# Reading an antibody interface on YddM, edit by edit

The target was YddM, a putative helix-turn-helix transcriptional regulator from Enterobacterales. Its binding site was mostly helical, mixing hydrophobic and charged side chains beside a short loop.

Target sequence: MRQFKISHPGEIIARDLEDLGVSGRRFALNIGVTPATVSRFLAGKTALTPTLAIRIAAALGSTPEFWLRLQSA

Starting antibody Fv: VH: QVQLVQSGAEVKKPGASVKVSCKASGYTFTSYYMHWVRQAPGQGLEWMGYIAPYDGNTKYHQNFKDRVTMTRDTSISTAYMELSRLRSDDTAVYYCARDYRKMWPSLIFAYWGQGTTVTVSS VL: DIVMSQSPSSLSASVGDRVTITCKSSQSIYKVYLEKEMLAWYQQKPGKSPKLLIYWASRRASGVPDRFSGSGSGTDFTLTISSLQPEDFATYYCQQSLSGATFGQGTKLEIK

A model of the two together, with the target as the first chain:
């Protein structure tokens, strides 16, 4: 079986926010969640929840299921 | 070095189907969305849709959703676009294009294949 | 679909000239979630694939010379080439990425 390298969702999003020049706090406000929620997720302290996955998919695209599958890998 | 190499030119009759391949190299195939874009002779560019190579999830532009199928084979890092029920106005160069952003579809087309000419004539 | 309209459809210019191409969208293409204008510019030479020049309205893609610059917001965008080089004669397309992708009709830049 071939192994696929899959980056964790928090790592992907943290890199994208840095490139966009959007702080984690501003991103949280833009997607309608608390800054603490985003900060803990980006730091790897909390798992991606279905609610957060819905908000991330609305912002970046793809589906909530896609983002959740990235985490479970 | 990112490369996208497409299959060769095709000549088809109206009503047939065409399947174009796009072999990727120089990056992790499953990490980036693949788009298909076409260009009719002397015309501009038209986005057809994308596929997520990781899980095969697709999104098609409304104009193609009834006739296009996008697939991939991750074991050979290859994406495919099949367009059915061909008409003469489907004559175009078909490009695959890799998304700029990892794991989400930014719809910024960073790398392009060389194009595949599909001619539909009776 | 969001309609992208370019002007002019074609222009002639000389090496060393400053050139401005405009692109207008039928509605705002600002994406609040990302705080970016969702606009890209591409260069295409005859018989070749398009090449990404600019994304997010003003960010140059890797390897693109700094004589290419982009600007604009809302519905009005420009691509500027500050000093034309012989290799810059091509067709230029703008493209929105807020809702799917749509391209302008192109602007052909020819040698005078």

All structures and outcomes here came from computation, and none was measured in an experiment. Binder residues carry H: or L: for the heavy or light chain, while target residues have no prefix. Numbering runs sequentially along each chain and follows no antibody scheme. Each variant was built on, and compared with, the best design so far, called the baseline.

## 1. L:K31N

L:Lys31, in CDR-L1, hydrogen-bonded to the backbone of Ala59. In predicted binding, L:K31N had the advantage over the starting design and became the baseline. The asparagine only grazed Ala59, so the contacts did not explain the gain.

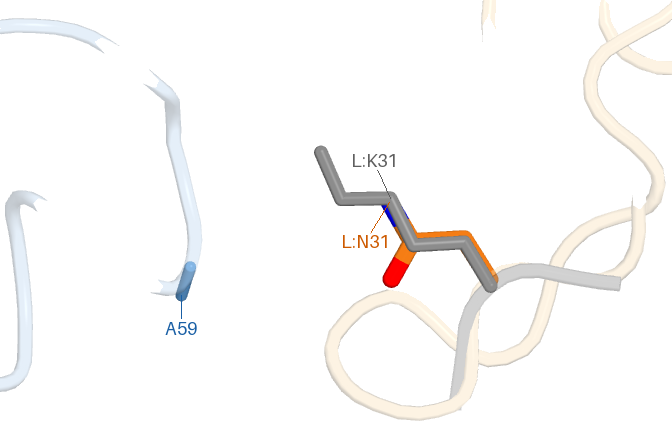
L:K31N beside Ala59, with the old side chain in gray, the new one in orange and the target in blue. Dashes in these pictures mark polar contacts in a single prediction; the discussion ignores those that don't recur across predictions.

## 2. H:P105N

H:Pro105, in CDR-H3, rested against the target loop at Gly61 and Ser62. With H:P105N applied, binding was expected to weaken, and the baseline stayed. Asparagine merely brushed Leu60, Gly61 and Ser62, suggesting a looser fit. The salt bridge from H:Asp55 to Arg69 also disappeared.

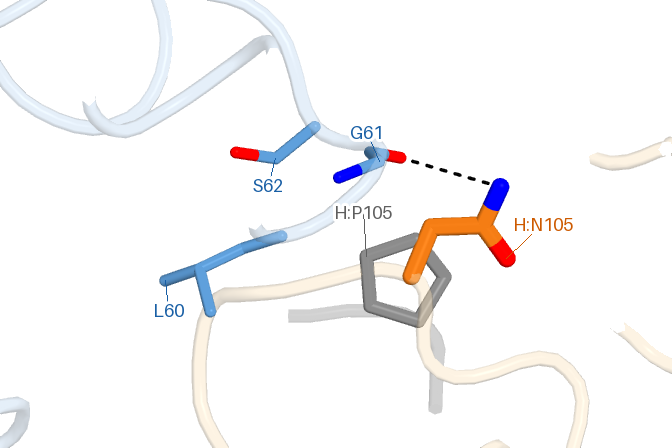
H:P105N with Leu60, Gly61 and Ser62.

## 3. L:E35D

L:Glu35, in CDR-L1, lay against Val22, formed a salt bridge with Arg26 and hydrogen-bonded to Asn30. L:E35D was predicted to be a far worse binder and was dropped. The aspartate could not be placed reliably. It has the same charge but one less methylene, so inadequate reach was a plausible cause.

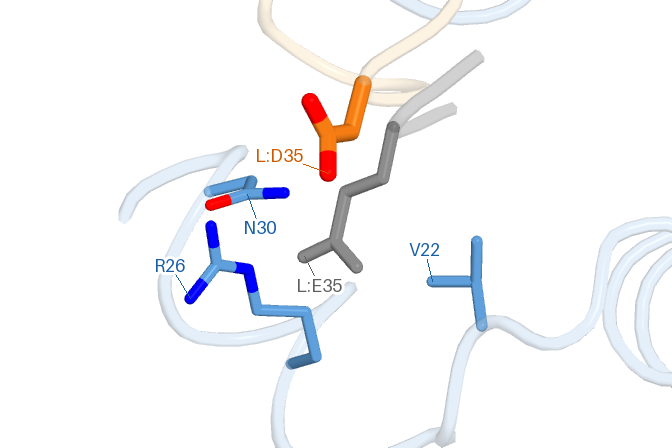
L:E35D with Val22, Arg26 and Asn30.

## 4. L:N31D + L:E35S

L:Asn31 grazed Ala59, while L:Glu35 engaged Val22, Arg26 and Asn30. With both edits made, binding was predicted to be much poorer, and neither was kept. Neither new residue had a dependable modelled position. Serine lacks glutamate's length and charge, though its effect could not be separated from that of L:N31D.

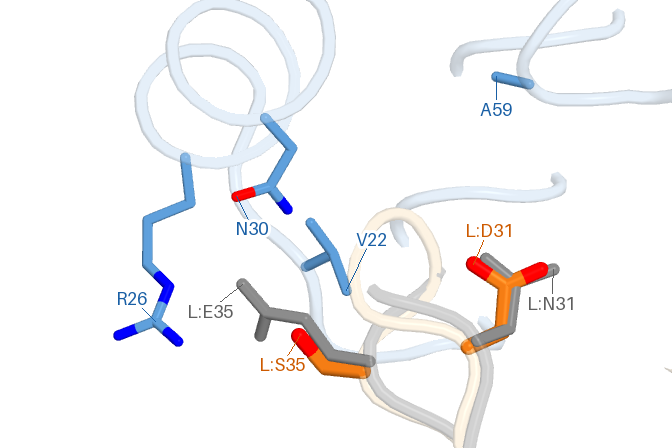
L:N31D + L:E35S laid onto the earlier design's pose, with Val22, Arg26, Asn30 and Ala59.

## 5. H:A52N + L:Y55F

Neither H:Ala52 in CDR-H2 nor L:Tyr55 in the framework touched the target consistently. The double variant gained predicted affinity, and both edits joined the baseline.

H:Asn52 just reached Phe66, and L:Phe55 still had no steady contact. Elsewhere, H:Tyr100 gained a hydrogen bond to Asp19, while H:Asp55 lost its bridge to Arg69. The benefit may have been indirect and could not be assigned to either edit.

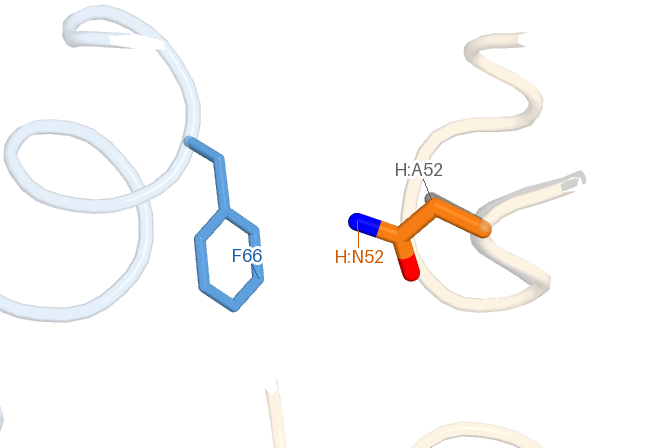
H:A52N beside Phe66.

## 6. L:Y33L

L:Tyr33, in CDR-L1, lay across Asn30, Ile31 and Ala59, with its backbone hydrogen-bonded to Asn30. Against L:Y33L, the baseline held the advantage in predicted binding.

Leucine kept most of these contacts but lost Ile31, and neighboring L:Val32 lost its backbone bond to Asn30. The aromatic ring probably fitted this patch better than a shorter, branched side chain.

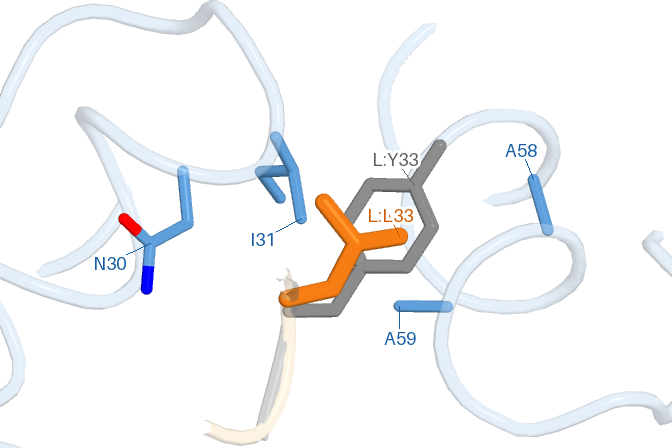
L:Y33L with Asn30, Ile31, Ala58 and Ala59.

## 7. L:V32W + L:R59G

L:Val32 bonded to Asn30 through its backbone. L:Arg59, in CDR-L2, formed a salt bridge with Asp19 and a hydrogen bond to that residue's backbone. With both edits applied, binding was expected to weaken, so the baseline stood.

L:Trp32 preserved the backbone bond, but L:Gly59 made no lasting contact. Asp19 also lost its hydrogen bond from H:Tyr100 and its packing with L:Trp56. Stripping partners from Asp19 was a likely cause, although neither edit was tested alone.

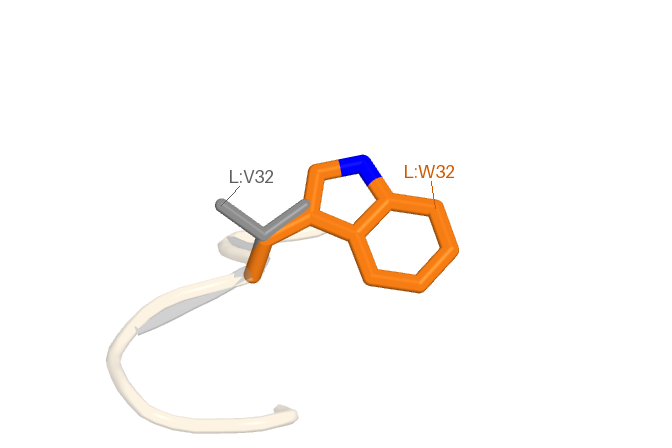
L:V32W, with no target residue near enough to be drawn.

## 8. H:P105L

H:Pro105 sat against Gly61 and Ser62. The prediction marked H:P105L as probably a worse binder, and it was set aside.

Leucine touched Gly61 and made a backbone-to-backbone hydrogen bond with Leu60, but no longer packed against Ser62. Among other shifts, H:Tyr100 lost its bond to Asp19. Proline's ring restricts the backbone and may have held CDR-H3 in a favorable shape.

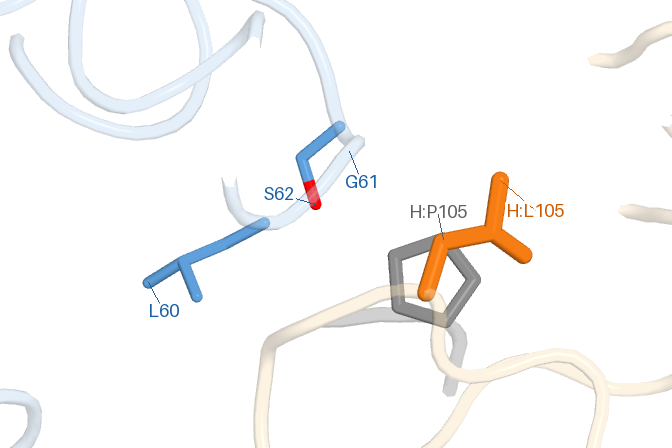
H:P105L with Leu60, Gly61 and Ser62.

## 9. H:Y54P

H:Tyr54, in CDR-H2, leaned on Phe66, Arg69 and Leu70. With H:Y54P made, predicted binding was comparable, and the baseline kept its tyrosine. Proline contacted only Phe66, suggesting that the ring's reach to Arg69 and Leu70 added little.

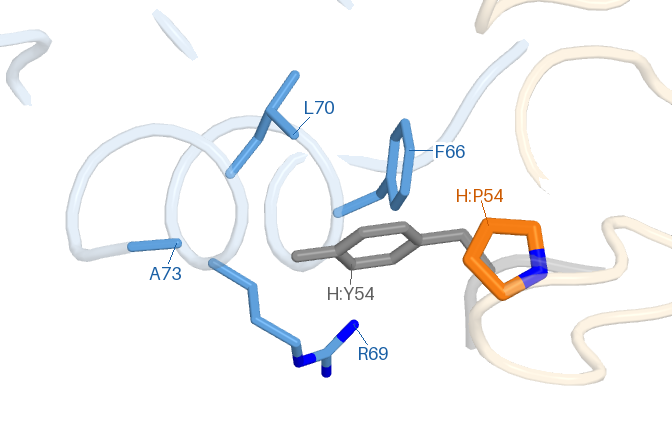
H:Y54P with Phe66, Arg69, Leu70 and Ala73.

## 10. H:Y100F + H:R101T

In CDR-H3, H:Tyr100 hydrogen-bonded to Asp19, while H:Arg101 lay against Asp16 and Asp19 and formed salt bridges with both. The double variant lost predicted affinity and was not carried forward.

H:Phe100, lacking the hydroxyl, settled against Leu20, and H:Thr101 kept only the packing with Asp16. New hydrophobic contacts appeared elsewhere as others vanished. Losing polar partners for the acidic patch may have hurt, but each edit's share remained unknown.

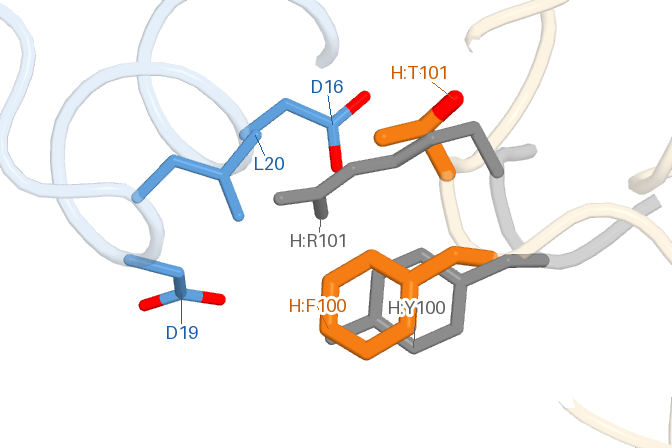
H:Y100F + H:R101T with Asp16, Asp19 and Leu20.

## 11. L:E35D

In the updated baseline, L:Glu35 still met Val22, Arg26 and Asn30. Compared with L:E35D, that baseline had a large advantage in predicted binding and was retained.

Aspartate only skimmed Val22, making neither the salt bridge nor the hydrogen bond, and L:Leu34 lost its packing with Leu20. This supported the idea that the negative charge needed glutamate's length to reach its partners.

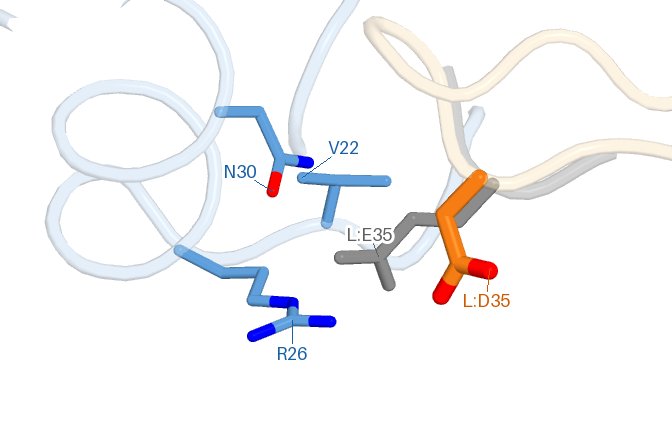
L:E35D beside Val22, Arg26 and Asn30.

## 12. L:Y33W

L:Tyr33 covered Asn30, Ile31 and Ala59 and bonded to Asn30 through its backbone. With L:Y33W applied, binding was expected to weaken, and tyrosine stayed.

Tryptophan preserved all these contacts and added a hydrogen bond to the backbone of Asn30, while H:Asp55 regained its bridge. The contacts did not account for the loss, though the larger ring may have fitted less comfortably.

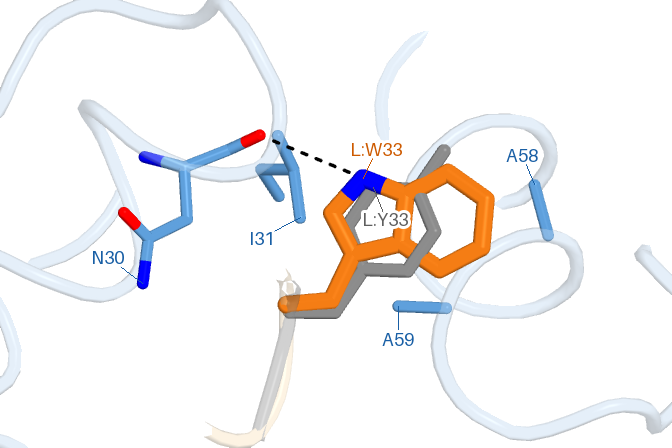
L:Y33W with Asn30, Ile31, Ala58 and Ala59.

## 13. H:P105Y

H:Pro105 nestled against Gly61 and Ser62. H:P105Y was modelled as probably a poorer binder, leaving the baseline unchanged.

Tyrosine met Gly61 through packing and a backbone-to-backbone hydrogen bond. Like asparagine and leucine, it gave up both close packing with Ser62 and proline's rigidity, either of which could have mattered.

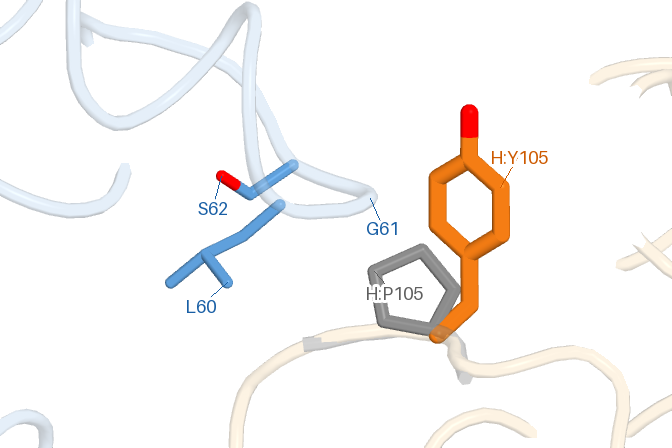
H:P105Y with Leu60, Gly61 and Ser62.

## 14. H:M103L + L:E35D

H:Met103, in CDR-H3, contacted the hydrophobic cluster of Ile12, Phe66 and Leu70. L:Glu35 held Val22, Arg26 and Asn30. With both edits made, computed binding was far poorer, and the pair was discarded.

H:Leu103 lost Leu70, and L:Asp35 managed only a glancing contact with Val22. Since L:E35D alone had caused a large predicted loss, this variant said little about leucine's own cost.

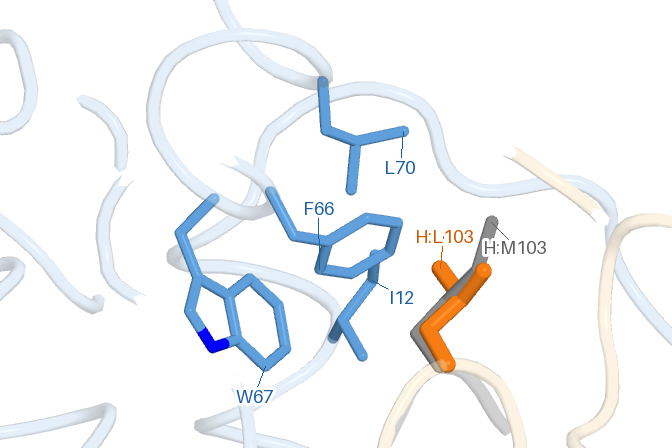
H:M103L with Ile12, Phe66, Trp67 and Leu70.

## 15. H:W104S

H:Trp104, in CDR-H3, hydrogen-bonded to Asp16 and pressed against Asp16, Leu60 and Trp67. The H:W104S variant gained predicted affinity and became the baseline.

Serine let go of Asp16 but still touched Leu60 and Trp67. H:Tyr33 gained a hydrogen bond to Ser62, H:Asp55 bridged to Arg69, and H:Tyr100 packed against Asp19. Meanwhile, H:Arg101 lost both salt bridges and H:Tyr54 lost its contact with Arg69. Removing the bulky ring may have let the surrounding loops settle more favorably.

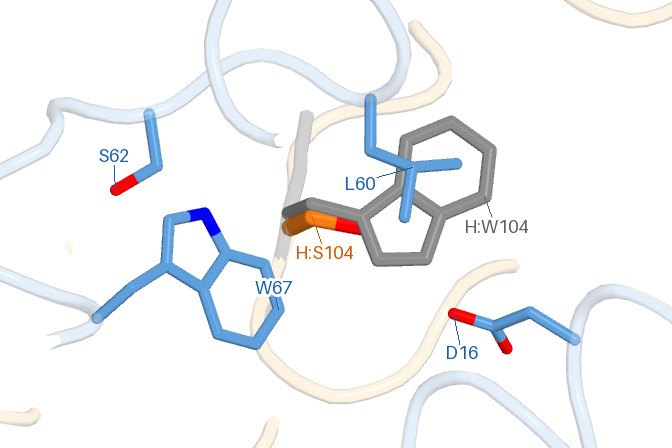
H:W104S with Asp16, Leu60, Ser62 and Trp67.

## The resulting design

Variant 15 was the best overall, carrying L:K31N + H:A52N + L:Y55F + H:W104S. Its predicted binding was far better than that of the starting design, and its interface was modelled with confidence.

Final sequences: VH: QVQLVQSGAEVKKPGASVKVSCKASGYTFTSYYMHWVRQAPGQGLEWMGYINPYDGNTKYHQNFKDRVTMTRDTSISTAYMELSRLRSDDTAVYYCARDYRKMSPSLIFAYWGQGTTVTVSS VL: DIVMSQSPSSLSASVGDRVTITCKSSQSIYNVYLEKEMLAWYQQKPGKSPKLLIFWASRRASGVPDRFSGSGSGTDFTLTISSLQPEDFATYYCQQSLSGATFGQGTKLEIK

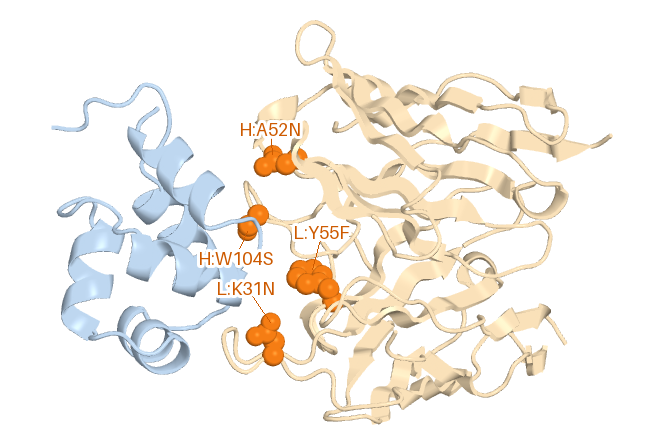
The final complex, with the target in pale blue, the binder in pale orange and side chains that differ from the start as orange spheres.

## What YddM wants from a binder

The predictions most clearly favored glutamate at L:35, long enough to reach Arg26 and Asn30 while lying against Val22. Every variant that shortened it fared far worse. They also favored tyrosine over leucine or tryptophan at L:33, and proline at H:105 against Gly61 and Ser62.

Around Asp19, they favored hydrogen-bond donors and positive charge, supplied by H:Tyr100 and L:Arg59, although that evidence came from paired edits. H:Met103 covered the hydrophobic cluster, but its importance was never isolated.

Serine was preferred to bulky tryptophan at H:104, and asparagine to lysine at L:31, while H:54 tolerated proline. Extra bonds alone were a poor guide, since the H:Asp55 salt bridge appeared in both better and worse variants. On these predictions, the changes to avoid are shortening L:Glu35, resizing L:Tyr33, replacing H:Pro105 and removing several of Asp19's partners at once.